# Mutating a nanobody against a bacterial GP-PDE domain

The site on this bacterial GP-PDE domain-containing protein posed a mixed chemical problem. Aromatic and aliphatic side chains lay among lysines, arginines and glutamates, much of the surface being formed by loops. A binder had to cover the nonpolar parts while accommodating charges of both signs.

Target sequence: MHVHVEIKGQSSQLSHQTADLIRKHGMVGEATITSFQIARLQETRANAPELTTGWLVADVTDAVIAQARSLGLSQICPRANRITSELVRRLRAAGFVVRAWGVASEDLMRQVVQSGADGMTVNFPDKLIAYLATSTASRG

Starting nanobody: QVQLVESGGGLVQAGGSLRLSCAASGSISDYYMIGWYRQAPGKQRELVAAIDPFGETEYADSVKGRFTLSRDNAKNTVYLQMNSLKPEDTAVYYCNVEGESSYWGQGTQVTVSS

Residues are numbered sequentially along each chain, without an antibody numbering scheme. All structures and all verdicts on binding came from computation, not measurement.

In the starting model, binder Y32, P53 and F54 gathered around target F36 and W101, while acidic CDR2 residues faced target R79. CDR3 and the framework met the target's T121–N123 stretch. Each design was made from, and compared with, the best one so far, called the working design.

## 1. M33→F

After M33→F, the predicted affinity for the target was much lower. The CDR1 methionine had rested against target G102, and with phenylalanine there, the complex could not be modelled reliably. A rigid ring may have fitted poorly among these particular neighbours, but no contacts were available to check this. The starting nanobody remained the working design.

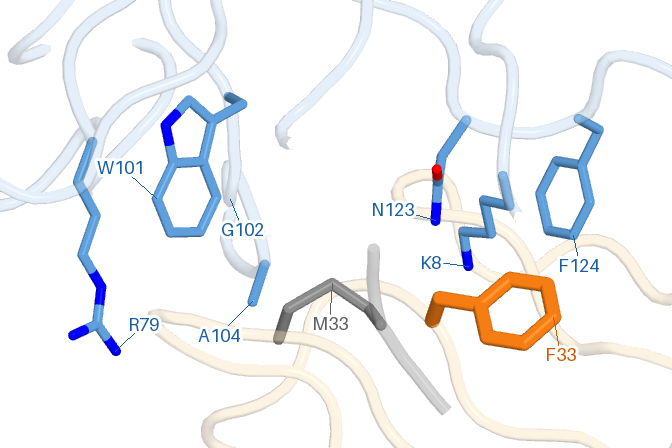
M33→F near target W101, G102 and A104, with the old side chain gray, the new one orange and target residues blue. Dashes in these pictures mark polar contacts in a single prediction; the text counts only contacts that most of the models share.

## 2. D30→S/Y32→V

With the binder carrying D30→S/Y32→V, its computed affinity fell sharply, and no dependable binding mode emerged. In CDR1, D30 had touched target K8 and hydrogen-bonded to it through the backbone, while Y32 had spanned target E6, F36, L56, W101 and T121. Valine may have been too short to replace that ring and could offer no polar contact instead, though the two mutations could not be separated. Both were dropped.

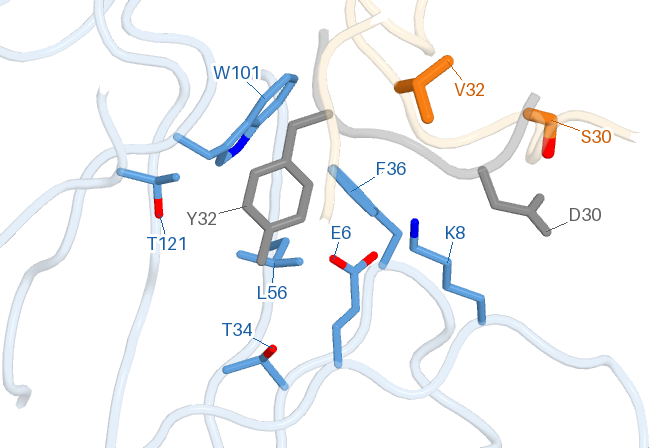
D30→S/Y32→V with target E6, K8, F36 and W101.

## 3. Y32→E/E98→F

When Y32→E/E98→F was made, binding was predicted to be better. Binder E32 gave up the tyrosine's broad contacts and formed a salt bridge with target K8. In CDR3, F98 lay against target A104, whereas the glutamate had touched target T121 and V122 and hydrogen-bonded to the V122 backbone. Binder N96 and S102 lost their packing against target N123.

A new charge pair and added nonpolar surface plausibly outweighed those losses, although neither mutation could be credited alone. This became the working design.

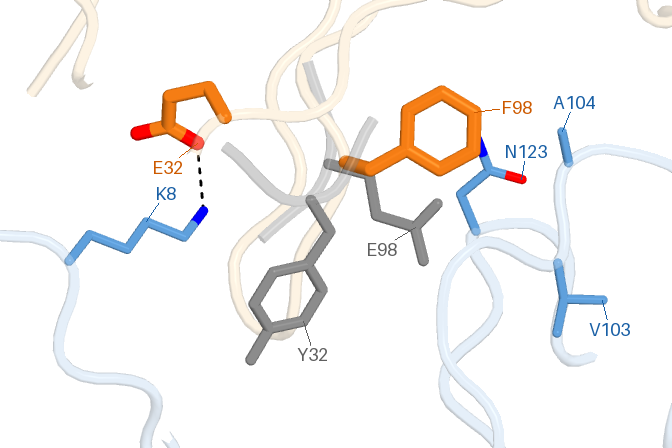
Y32→E/E98→F with target K8, V103, A104 and N123, the old binder overlaid on the new pose.

## 4. M33→F/G55→D/E56→D/E100→G

After M33→F/G55→D/E56→D/E100→G, the modelled affinity was higher. Binder M33 had touched target W101 and G102; F33 extended along G102, V103 and A104, where small side chains leave room for a flat ring. In CDR2, D55 made no lasting contact, like the glycine before it. D56 kept the glutamate's salt bridges to target R79 and R82 and its hydrogen bond to N81. In CDR3, E100 had engaged target H4, R99 and T121, whereas G100 only grazed target E6.

Elsewhere, binder Y31 reached target K8, and binder E32 hydrogen-bonded to the target G102 backbone. At target R79, binder F54 gained contact while D52 lost packing and E58 lost a salt bridge. Binder F98 left target A104.

M33→F had fared badly alone, so its effect apparently depended on the surrounding residues. All four mutations were carried forward.

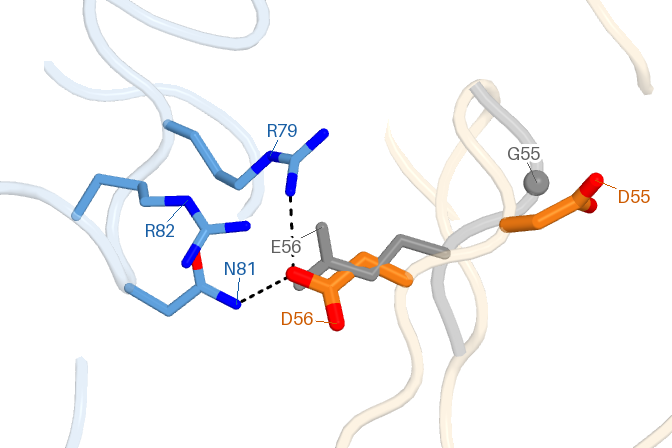
G55→D/E56→D with target R79, N81 and R82.

## 5. E32→R/F33→T/E58→L/F98→S

With E32→R/F33→T/E58→L/F98→S in the binder, its expected affinity dropped steeply, and its placement became uncertain. The mutations removed the rings at binder 33 and 98, the latter now modelled against target T121, V122 and N123. Leucine could not reproduce the hydrogen bond from binder E58 to target S105. Arginine might have complemented target E6, near which binder E32 sat, but it also brought positive charge toward target K8. Any of these could have contributed, and none was kept.

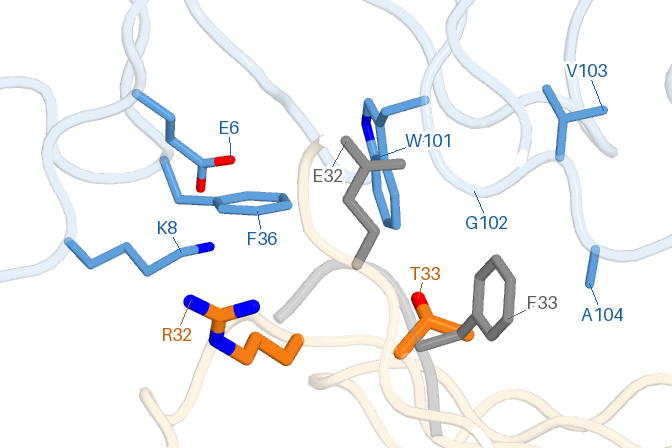
E32→R/F33→T near target E6, K8, W101 and G102–A104, the variant overlaid on the earlier pose.

## 6. D56→S

Once D56→S was made, binding was predicted to be comparable. Serine kept the hydrogen bond to target N81 but lost the packing against R79 and the salt bridges to R79 and R82. Those bridges evidently added little, perhaps because water competes well for exposed charges. The working design retained D56.

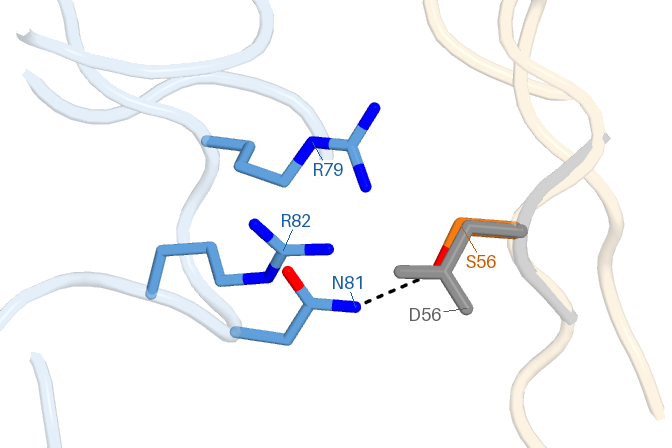
D56→S with target R79, N81 and R82.

## 7. D30→Q

After D30→Q, the computed affinity was about the same. Glutamine lost the aspartate's packing against target K8 but preserved the hydrogen bond to it. That bond used the binder's backbone, which probably explained why the side chain could change. D30 stayed in the working design.

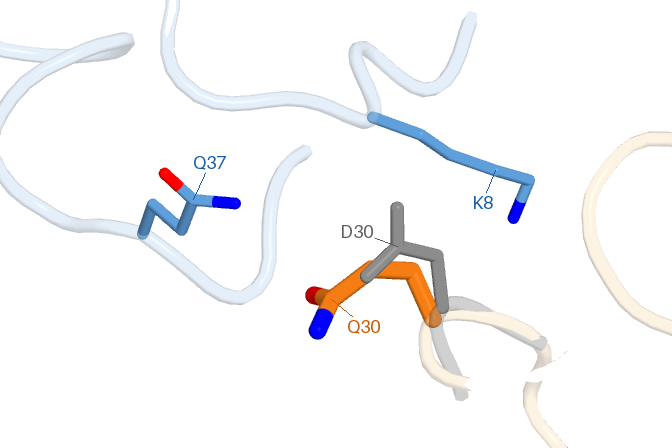
D30→Q with target K8 and Q37.

## 8. F54→V/G99→D

With the binder carrying F54→V/G99→D, its predicted affinity fell a long way. In CDR2, F54 had touched target F36, A58, R79 and W101; valine reached only A58. In CDR3, G99 had made a backbone hydrogen bond to target K8, which aspartate merely brushed despite its complementary charge. Binder Y31 also lost K8, while binder E32 moved away from target E6 and against G102.

Lost aromatic packing was a likely cause, but replacing a flexible glycine could also have distorted CDR3. Neither mutation was adopted.

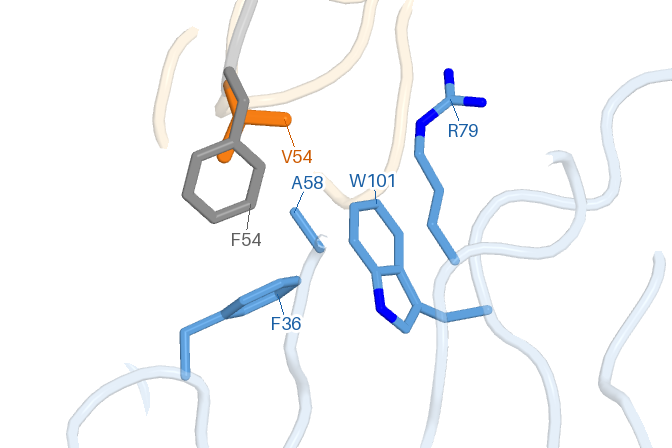
F54→V with target F36, A58, R79 and W101.

## 9. E32→Y

When E32→Y was made, binding was expected to be much poorer, and the model settled on no trustworthy arrangement. Binder E32 had touched target W101 and hydrogen-bonded to the G102 backbone, despite lying near the like-charged target E6. Tyrosine had fitted here in the starting nanobody, so the intervening mutations, perhaps the neighbouring F33, may have left it too little room. E32 was retained.

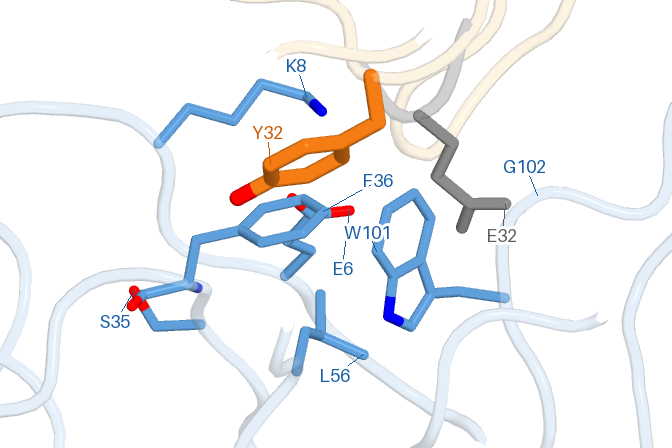
E32→Y near target E6, F36, W101 and G102, the variant overlaid on the earlier pose.

## 10. D30→T/E32→I/F33→R/N96→S

After D30→T/E32→I/F33→R/N96→S, the modelled affinity was far lower, with no reliable complex to inspect. Isoleucine could not make the side-chain hydrogen bond of binder E32, and arginine put a charge where F33 had covered target G102–A104. Serine may have been too short to keep the hydrogen bond from N96, in CDR3, to target N123. Given its earlier tolerance, binder position 30 seemed the least likely cause. The working design was unchanged.

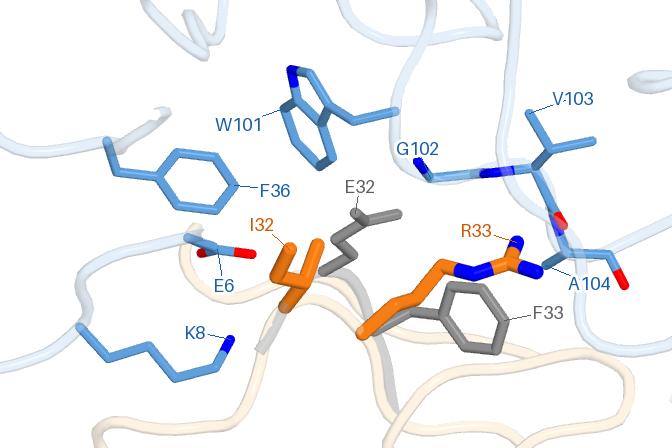
E32→I/F33→R near target E6, W101 and G102–A104, the variant overlaid on the earlier pose.

## 11. P53→Y

With P53→Y in the binder, its predicted affinity rose. The CDR2 tyrosine met the same target residues as proline, F36 and W101, and binder E32 gained contact with F36. A larger aromatic face probably covered these two rings more fully, though removing proline could also have relaxed the loop. This single mutation was carried into the working design.

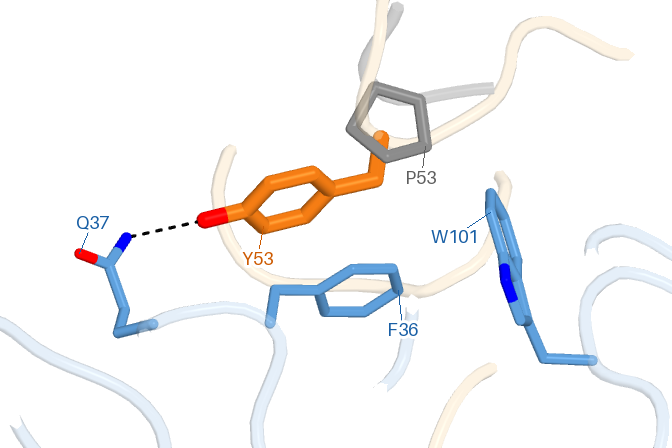
P53→Y with target F36, Q37 and W101.

## 12. E32→D/F33→Q/Y53→I/F98→D

Once E32→D/F33→Q/Y53→I/F98→D was made, binding was computed to be far poorer, and the binder could not be placed with confidence. Aspartate at 32 kept the charge but had less reach toward the target G102 backbone. The other mutations removed rings from target G102–A104, F36/W101 and T121–N123. The combined loss of nonpolar surface was a plausible cause, and all four were discarded.

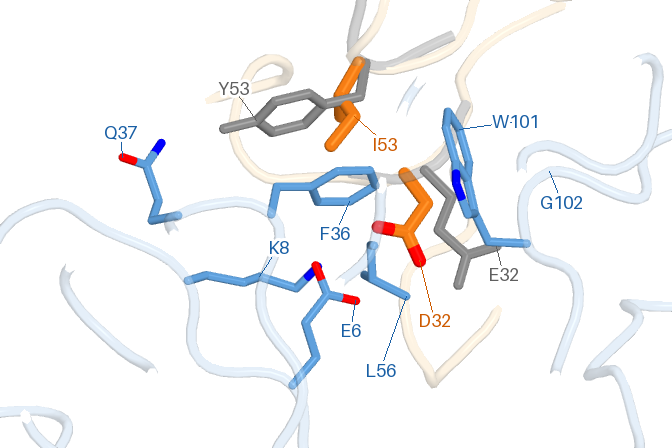
E32→D/Y53→I near target F36, W101 and G102, the variant overlaid on the earlier pose.

## 13. E32→Y

After E32→Y, this time alongside Y53, the expected affinity was again much lower, with no credible pose. Binder E32 had been touching target F36 and W101 and bonding to the G102 backbone. The repeat supported the inference that glutamate suited the remodelled interface better than the original tyrosine, and E32 stayed.

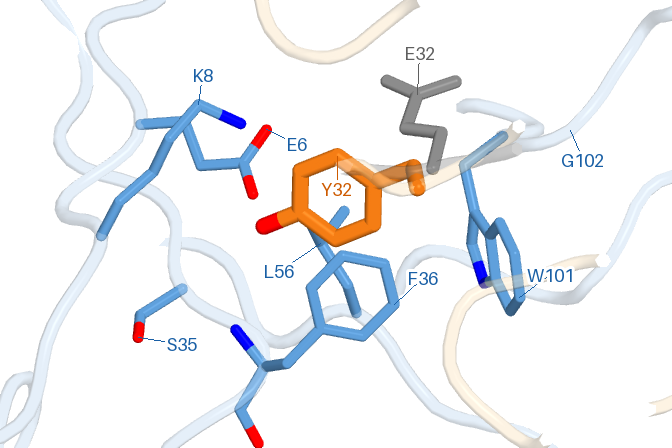
E32→Y near target K8, F36, W101 and G102, the variant overlaid on the earlier pose.

## 14. D56→N/F98→T

With the binder carrying D56→N/F98→T, its modelled affinity fell heavily. Neither new residue held a consistent contact, so the salt bridge from binder 56 to target R79 and the packing of binder 98 against target T121–N123 both disappeared. Binder D30 also lost its hydrogen bond to target K8, binder D52 its salt bridge to target R79, and binder E58 its contact with target L108.

Since D56→S had been tolerated earlier, F98→T was the likelier cause, although it was not tested alone. Neither was kept.

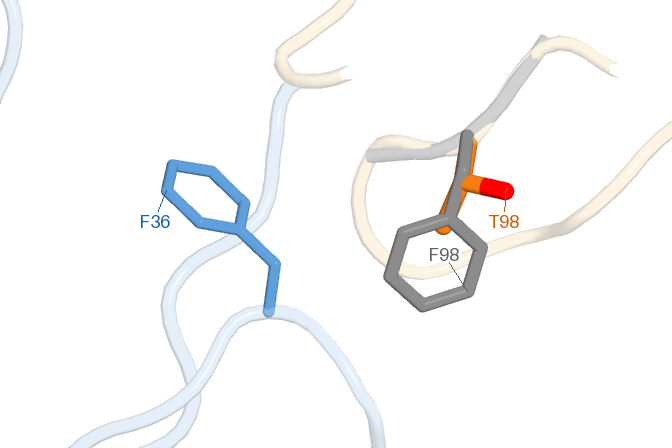
F98→T with target F36, the old binder overlaid on the new pose.

## 15. F33→L/Y53→I/D56→E/F98→N

When F33→L/Y53→I/D56→E/F98→N was made, binding was predicted to be much poorer. Binder L33 still touched target G102–A104, I53 still met target F36 and W101, and E56 bridged to both target R79 and R82. However, binder N98 only skimmed target T121–N123, and binder E58 lost target L108.

The loss of F98 was the clearest change, but the smaller aliphatic residues may also have covered their partners less well. The added salt bridge did not compensate, and the working design stood.

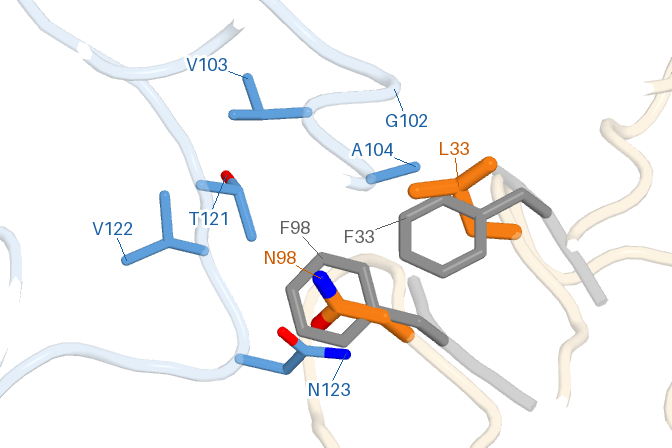
F33→L/F98→N with target G102–A104 and T121–N123.

## The resulting nanobody

The best design overall was design 11, carrying Y32→E/M33→F/P53→Y/G55→D/E56→D/E98→F/E100→G. Its interface was modelled with confidence, and it was predicted to bind far better than the starting nanobody.

Final sequence: QVQLVESGGGLVQAGGSLRLSCAASGSISDYEFIGWYRQAPGKQRELVAAIDYFDDTEYADSVKGRFTLSRDNAKNTVYLQMNSLKPEDTAVYYCNVFGGSSYWGQGTQVTVSS

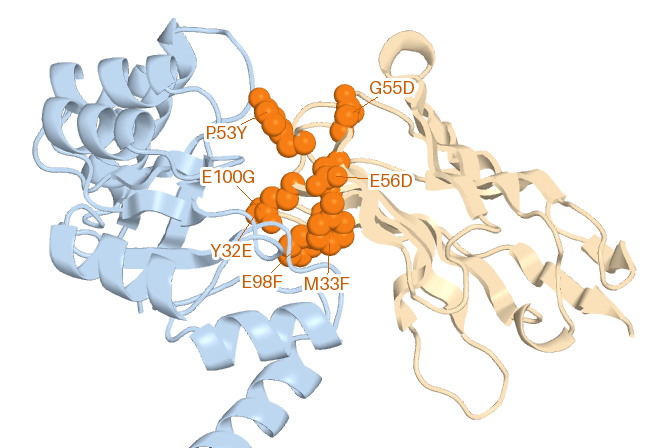
The final complex, with the target pale blue, the binder pale orange and side chains that differ from the start as orange spheres.

## What this target wants from a binder

The predictions favored aromatic coverage of three target patches: binder Y53 and F54 against F36 and W101, binder F33 along G102–A104, and binder F98 over T121–N123. Only Y53 was shown to help on its own, and F33 was unfavorable in the starting context. Among these rings, the models preferred glutamate at binder 32, bonding to the target G102 backbone.

Around this core, the favored design kept backbone hydrogen bonds from binder 30 and G99 to target K8, hydrogen bonds from binder Y37 and N96 to target N123, and a salt bridge from binder D52 to target R79. Binder 30 and 56 were forgiving, accepting glutamine and serine respectively.

The predictions argued against restoring tyrosine at binder 32 once its surroundings had changed, and against combinations that replaced the aromatic rings with smaller or polar side chains, even when a salt bridge was gained.